Interviewer: What is the target?

Designer: It is TusB, a sulfurtransferase complex subunit from Neiella, possibly just one domain of it. The binder is a nanobody. All structures and effects here come from computation, and none from experiment.

Interviewer: The target sequence is: MSSVSDRPIALLYVIRDEISGNWLDLVTEDDVIVLVENGVYRQQSQLPPISRIYALTSDCSARSVEPRAQIIDHGQWVDLSLRCQHIIRI

The starting nanobody, numbered sequentially rather than by an antibody scheme, is: QVQLQESGGGLVQPGGSLRLSCAASGSTSSIARMGWYRQAPGKQREQVATIWDSGGTFYADSVKGRFTISRDNAKNTVYLQMNSLKPEDTAVYYCNALLRAGSTTRTQSWGQGTQVTVSS

The predicted pose of the binder on its target:
């Protein structure tokens, strides 16, 4: 599994739902997106074109979703969470 | 604050082309993303095409392959090249900029809009 970026993280978006909201309008390159639970289905739609989008491998496997984003495990998710300034859960 | 000035709208026949421009002024170093939204009468405003400061782009499915967004960083200007225009592209097109207002704070700036009408 590839390492996650070591660049500073402003906002960590934890996306647990397929449903779109206006959060897409506010994402910047300083941010990270992590797709978990049903949020992994968002990979079937066009995501904001930022460089740091990750999907939790166990949630993709559980839902038979072929990853398009870089996959991560729970440990990598913890690492991202500890490095960000603020977490936004959707 | 950032001010956005749009130009290039107008009336065009189906199959025709238009090029929209949006020049940004003010605190332009805060711009994280610029782009175009549109709103037709009786419909919600929708994202058309956007370009991030990283160079990444987004296109609505309805315009993919026909519209191209580009950016001139020296002029803080974005362009929307609209080819193969269809009547359903008729709308007011708004320039939008996403601004970094702090390390985690974001705000948006909007232009006044420019009318694009595609009809015979």
């Amino acid at each position: 599994m590839s390492s996650v970026s070591d660049r500073p993280i402003a906002l960590l978006y934890v996306i647990r739902d397929e449903i779109s909201g206006n959060w897409l309008d506010l994402v910047t390159e300083d941010d990270v997106i992590v797709l978990v639970e049903n949020g992994v289905y968002r990979q079937q739609s066009q995501l904001p074109p930022i460089s740091r989008i990750y999907a939790l491998t166990s949630d993709c496997s559980a839902r038979s979703v072929e990853p398009r984003a870089q996959i991560i495990d729970h440990g990598q998710w913890v690492d991202l969470s500890l490095r960000c300034q603020h977490i936004i859960r959707i | 604050q950032v001010q956005l000035q749009e130009s290039g709208g107008g009336l065009v026949q189906p199959g025709g082309s238009l090029r929209l421009s949006c020049a940004a002024s003010g605190s332009t170093s805060s711009i994280a993303r610029m782009g175009w939204y549109r709103q037709a009468p009786g419909k919600q405003r929708e994202q058309v095409a956007t370009i991030w400061d990283s160079g990444g782009t987004f296109y609505a499915d309805s315009v993919k392959g026909r519209f191209t967004i580009s950016r001139d960083n020296a002029k803080n200007t974005v362009y929307l090249q609209m080819n193969s225009l269809k009547p359903e592209d008729t709308a007011v097109y708004y320039c939008n900029a996403l601004l970094r207002a702090g390390s985690t704070t974001r705000t948006q700036s909007w232009g006044q809009g420019t009318q694009v009408t595609v009809s015979s």

Where is the site?

Designer: It runs from the target's helical Asp25 and Leu26 into an acidic loop, Val27 to Asp31. The nanobody's CDR1 and framework Tyr37 meet Asp25. CDR2 reaches the target's loop from Gln46 to Pro49, while CDR3 faces Asp30, Asp31, Ala10, Leu11 and Gln85. Each variant is compared with the template, meaning the best design so far.

Interviewer: What does T57N do? The binder's Thr57, in CDR2, only grazes the target's Gln46 and Pro49.

Designer: The predicted effect is positive, so this becomes the template. Asn57 is just as peripheral, but the binder's Trp52 trades a hydrogen bond to the Val27 backbone for packing against the target's Val27 and Ile50. The benefit may be indirect.

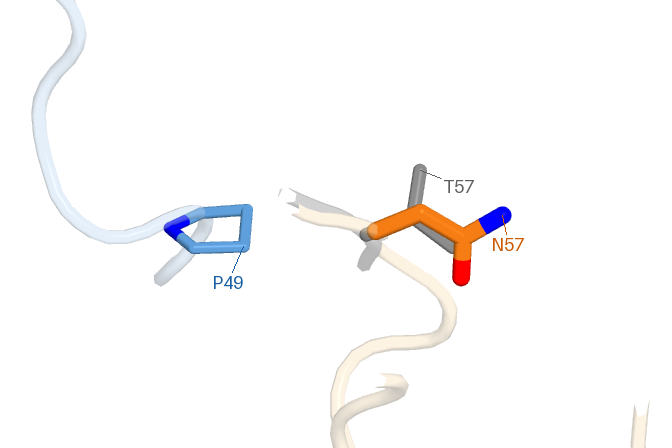
T57N beside the target's Pro49, with the old side chain gray, the new one orange and target residues blue. Here and below, any dashes link polar atoms that lie close in one sampled model; the description keeps to bonds found in a majority of the models.

Interviewer: And F58L/R100A/R106F? Phe58 rests against the target's Gln46. In CDR3, Arg100 forms a salt bridge with Asp30, and Arg106 forms one with Asp31 while hydrogen bonding to Thr28 and the Leu26 backbone.

Designer: Predicted binding is greatly reduced, and the variant cannot be placed reliably on the target. Removing two positive charges opposite an acidic loop is a plausible cause, though the edits cannot be separated.

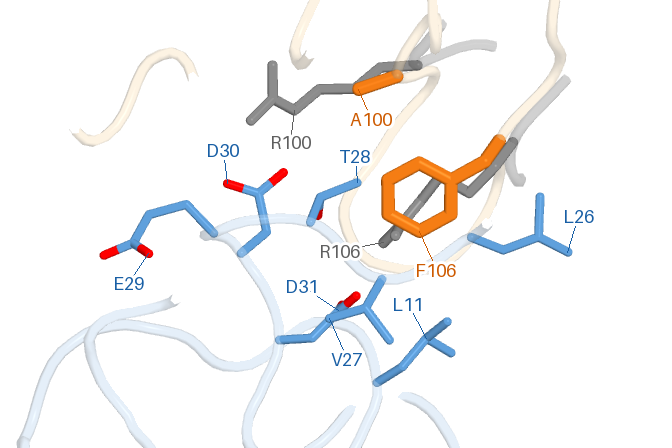
R106F and R100A overlaid on the template's pose, near the target's Thr28, Asp30 and Asp31.

Interviewer: What about R100T alone, which replaces the arginine paired with the target's Asp30?

Designer: Predicted affinity decreases. Thr100 only brushes Thr28, and the salt bridge is gone. The binder's Lys64 gains a hydrogen bond to Gln46, but Ser54 and Tyr59 lose theirs to the target. A short, neutral side chain probably cannot replace arginine's reach and charge.

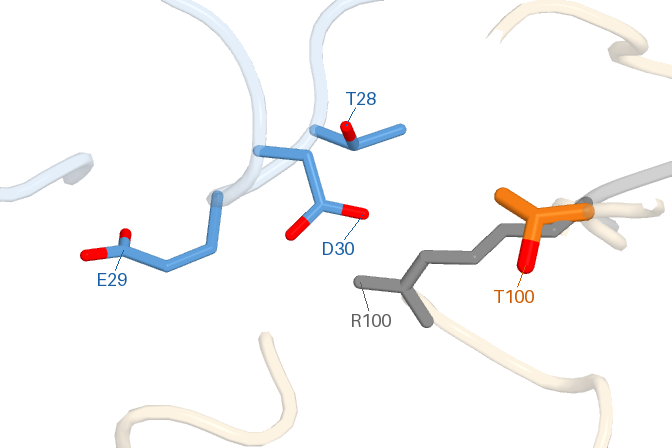
R100T with the target's Thr28, Glu29 and Asp30.

Interviewer: Take W52Y/F58V/Y59F, all in CDR2. Trp52 lies against the target's Val27, Pro48, Pro49 and Ile50. Phe58 touches Gln46, and Tyr59 hydrogen bonds to Gln46 through its own backbone.

Designer: The predicted effect is strongly negative, with no dependable model of the complex. Shrinking two aromatic side chains together may leave too little packing, but no single edit can be blamed.

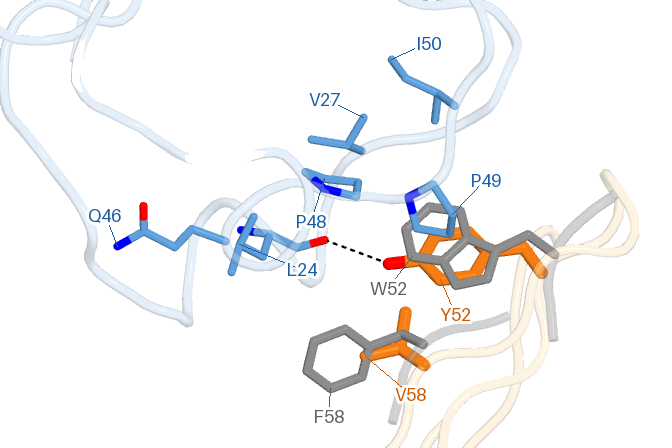
W52Y and F58V near the target's Val27, Gln46, Pro48, Pro49 and Ile50.

Interviewer: How does S54G fare? Ser54, in CDR2, touches the target's Glu29 and hydrogen bonds to the Pro49 backbone.

Designer: It is predicted to be beneficial and joins T57N in the template. Gly54 hardly reaches Glu29, and the binder's Phe58 and Tyr59 lose their contacts with Gln46, so the contacts don't explain the gain. Glycine might let the loop turn more comfortably.

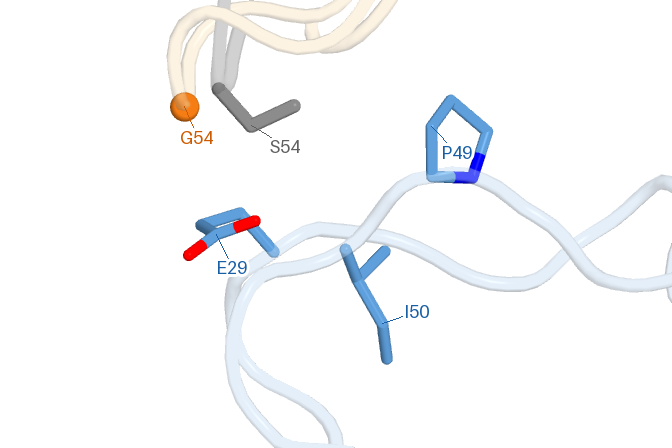
S54G with the target's Glu29, Pro49 and Ile50.

Interviewer: What happens with A32L/D53K/S103L? Ala32 in CDR1 sits against the target's Thr28, Asp53 in CDR2 skims Glu29, and Ser103 in CDR3 hydrogen bonds to Gln85.

Designer: Predicted affinity decreases sharply, and no credible binding arrangement emerges. Leucine could crowd Thr28 at position 32, and at 103 it has no hydroxyl to offer Gln85. Either edit, or the charge reversal, might contribute.

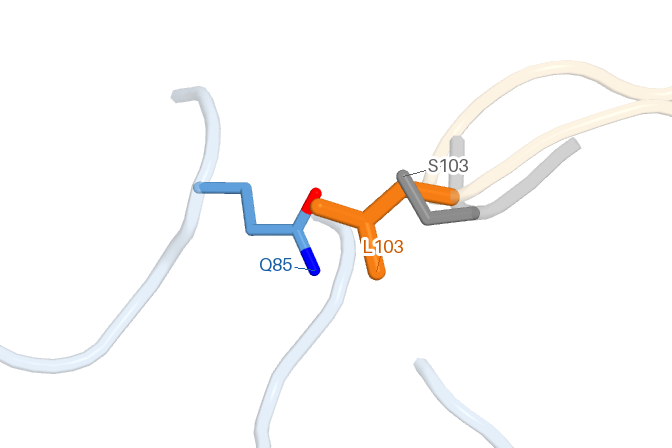
S103L overlaid on the template's pose, beside the target's Gln85.

Interviewer: And R33N/W52Y/F58L? Arg33, in CDR1, hydrogen bonds to the target's Asp25 backbone. Trp52 still covers Val27 and Pro48 to Ile50, and Phe58 now leans on Pro49.

Designer: Predicted binding is improved, and all three edits enter the template. Asn33 hydrogen bonds to the backbones of both Asp25 and Val27. Tyr52 keeps a ring against Pro48 and Pro49, adds packing with Leu24, and hydrogen bonds to Asp25 and the Leu24 backbone. Leu58 nestles against Leu24 and Gln46. The binder's Tyr37 and Thr50 also gain hydrogen bonds to Asp25, though CDR3 gives up some contact with Leu26 and Thr28.

The likely gain is a better polar fit around Asp25, but the credit belongs to the set. W52Y and F58L each appeared in a much poorer variant, so their context seems to matter.

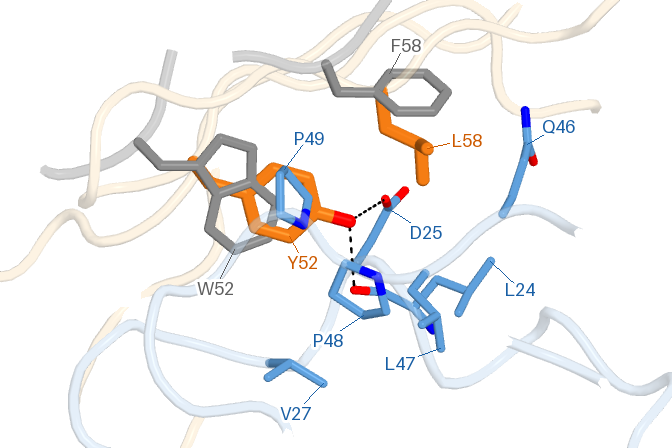
W52Y and F58L with the target's Leu24, Asp25, Gln46, Pro48 and Pro49.

Interviewer: What does D53K do by itself? Asp53 now lies against the target's Thr28 and Glu29 and hydrogen bonds to the Glu29 backbone, close to the similarly charged Asp30.

Designer: The edit is predicted to be deleterious. Lys53 finds no lasting partner, and the binder's Thr50 and Tyr52 lose their hydrogen bonds to Asp25. Lysine looks suited to an acidic loop, but aspartate's local fit apparently matters more than net charge.

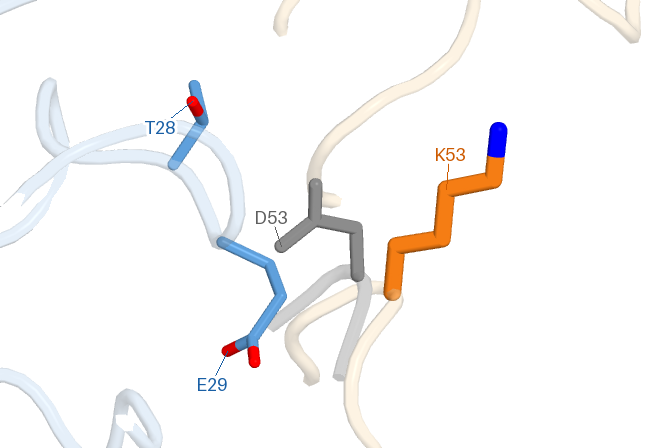
D53K beside the target's Thr28 and Glu29.

Interviewer: What about G102T? Gly102, in CDR3, makes no consistent contact with the target.

Designer: Here the predicted effect is negative. Thr102 just reaches the target's His86, while the binder's Asn33 and Thr50 lose hydrogen bonds to Asp25. A branched residue may restrict a backbone shape that glycine allows, shifting the whole binder.

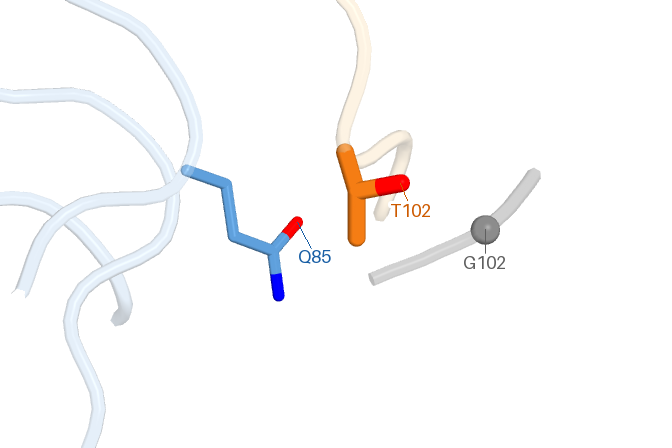
G102T near the target's Gln85, with the template overlaid on the variant's pose.

Interviewer: And N57I, where the asparagine lightly touches the target's Pro49?

Designer: Predicted binding is essentially unchanged, so the template keeps Asn57. Isoleucine makes the same faint contact, suggesting that the position needs no polar side chain. The binder's Thr50 and Tyr52 lose hydrogen bonds to Asp25 here too, while Tyr37 gains packing there, so those losses alone need not explain a poorer variant.

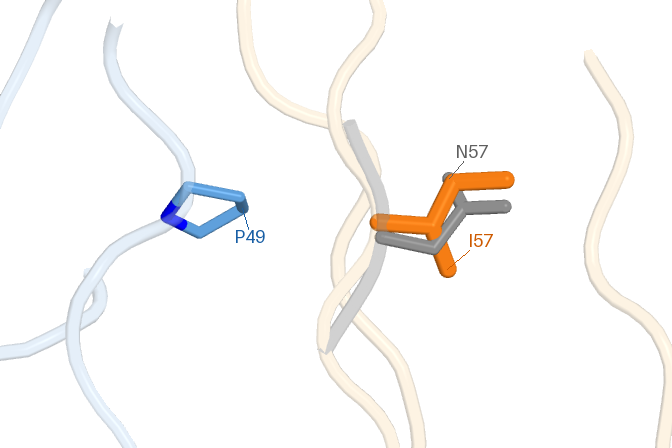
N57I beside the target's Pro49.

Interviewer: Its neighbour Gly56 also just skims the target's Pro49. How does G56I fare?

Designer: Predicted affinity decreases substantially. Ile56 does settle against Pro49, but the binder's Asn33 and Thr50 lose hydrogen bonds to Asp25. The side chain may wedge the surfaces apart or strain the CDR2 turn.

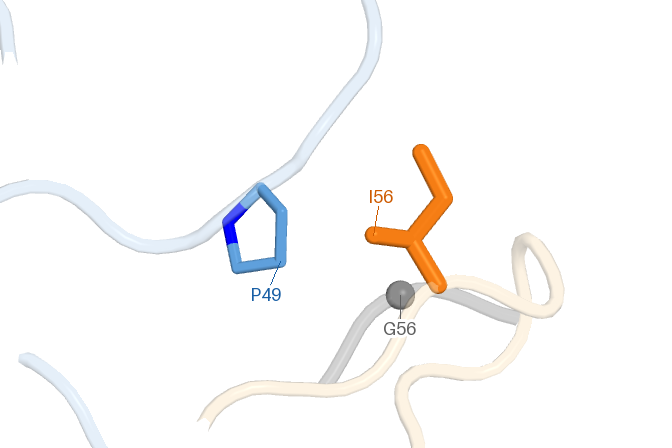
G56I beside the target's Pro49.

Interviewer: What does D53N do? It keeps the shape of the aspartate that touches the target's Thr28 and Glu29, but removes its charge.

Designer: Predicted binding is reduced. Like lysine, Asn53 has no stable hold on the target, and Thr50 and Tyr52 again lose hydrogen bonds to Asp25. Size alone is apparently insufficient. The carboxylate may be the better partner for the Glu29 backbone, despite nearby Asp30.

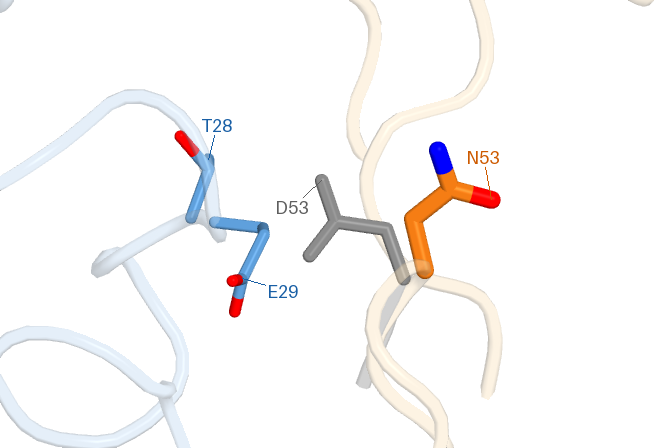
D53N beside the target's Thr28 and Glu29.

Interviewer: And D53K/N57I/A101L? Asp53 holds the target's Thr28 and Glu29, Asn57 grazes Pro49, and Ala101 in CDR3 has no regular partner.

Designer: The combination is predicted to be deleterious. Neither Lys53 nor Leu101 engages the target, and Ile57 stays marginal. Some packing is gained elsewhere, but Asn33 and Thr50 lose hydrogen bonds to Asp25. Given the single edits, D53K is the likeliest cause, while the role of A101L remains unknown.

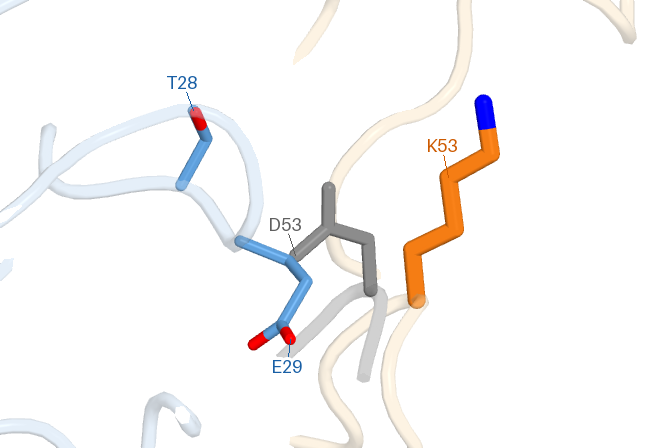
D53K, within the combined variant, beside the target's Thr28 and Glu29.

Interviewer: What about N33S? Asn33 hydrogen bonds to the target's backbone at Asp25 and Val27.

Designer: Predicted affinity decreases. Ser33 keeps neither bond, Thr50 loses its hold on Asp25, and Tyr52 no longer bonds to the Leu24 backbone. Serine is probably too short to span a gap that asparagine's amide can bridge.

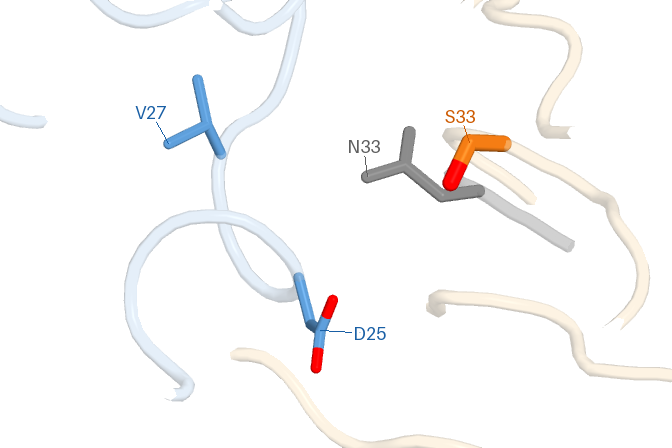
N33S with the target's Asp25 and Val27.

Interviewer: How does L58P fare, given that Leu58 sits against the target's Leu24 and Gln46?

Designer: The predicted effect is strongly negative. Pro58 touches Pro49 instead, and the binder's Asn33 and Thr50 lose hydrogen bonds to Asp25. Proline has less reach and no backbone NH, so it may both give up leucine's packing and distort the end of CDR2.

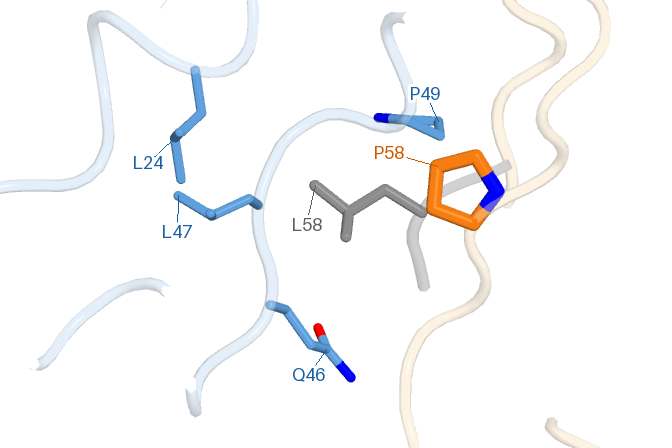
L58P with the target's Leu24, Gln46, Leu47 and Pro49.

Interviewer: And G56L, at the glycine that skims the target's Pro49?

Designer: Predicted binding is reduced, though less severely than with isoleucine. Leu56 and Leu58 both press against Pro49, while Thr50 loses packing with Asp25 and Tyr52 loses its hydrogen bond there. Bulk seems unwelcome at position 56, and isoleucine's branching next to the backbone may be harder still to accommodate.

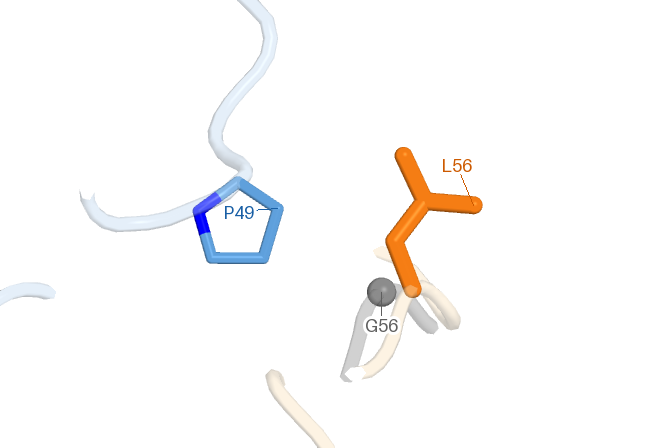
G56L beside the target's Pro49.

Interviewer: What does N33E do to the residue that bonds to the target's Asp25 and Val27 backbones?

Designer: It is predicted to be highly deleterious, leaving no trustworthy placement on the target. Glutamate cannot donate hydrogen bonds to backbone carbonyls as asparagine or arginine can, and it brings negative charge near Asp25. Both probably count against it.

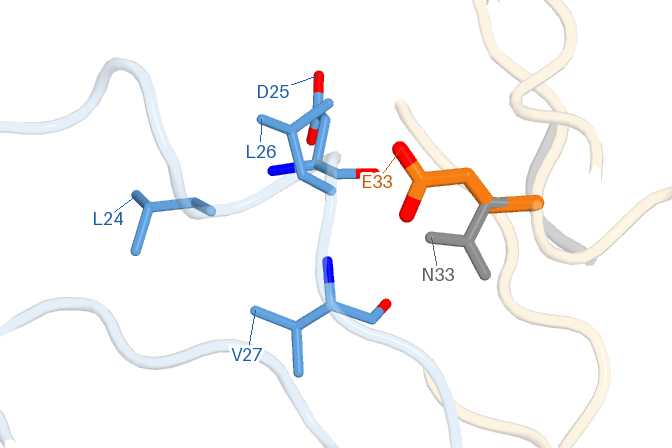
N33E overlaid on the template's pose, near the target's Leu24, Asp25, Leu26 and Val27.

Interviewer: Which design is best overall?

Designer: The template carrying R33N/W52Y/S54G/T57N/F58L. Its predicted binding is greatly improved over the start, although confidence in the modelled interface is only moderate. Its sequence is: QVQLQESGGGLVQPGGSLRLSCAASGSTSSIANMGWYRQAPGKQREQVATIYDGGGNLYADSVKGRFTISRDNAKNTVYLQMNSLKPEDTAVYYCNALLRAGSTTRTQSWGQGTQVTVSS

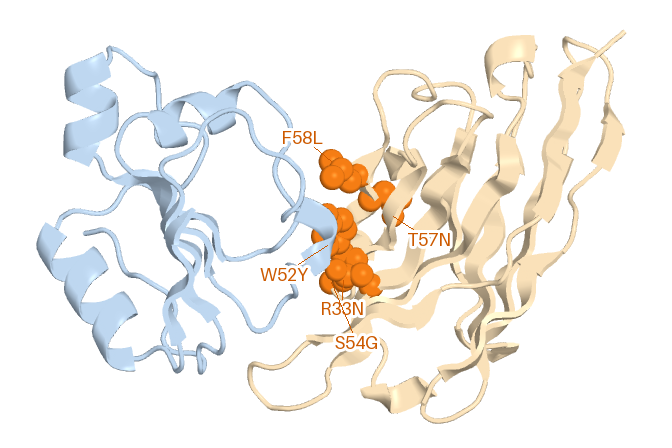
The whole final complex, with the target pale blue, the binder pale orange and the side chains that differ from the start as orange spheres.

Interviewer: So what does this target want from a binder?

Designer: The predictions favor neutral hydrogen bonding partners around the target's Asp25: the binder's Asn33, which also reaches the Val27 backbone, along with Tyr37, Thr50 and Tyr52. In that setting, Tyr52 and Leu58 supply packing against the target's Leu24, Gln46, Pro48 and Pro49. Along the acidic loop, they favor Asp53 at the Glu29 backbone and Arg100 opposite Asp30. Arg106 pairs with Asp31, and Ser103 and Thr104 cover the Gln85 patch, though none of these three is varied alone.

They also favor glycine at binder positions 54, 56 and 102, while 57 accepts asparagine or isoleucine. The things to avoid are serine or glutamate at 33, lysine or asparagine at 53, bulk at 56, proline at 58, and stripping the arginines from CDR3.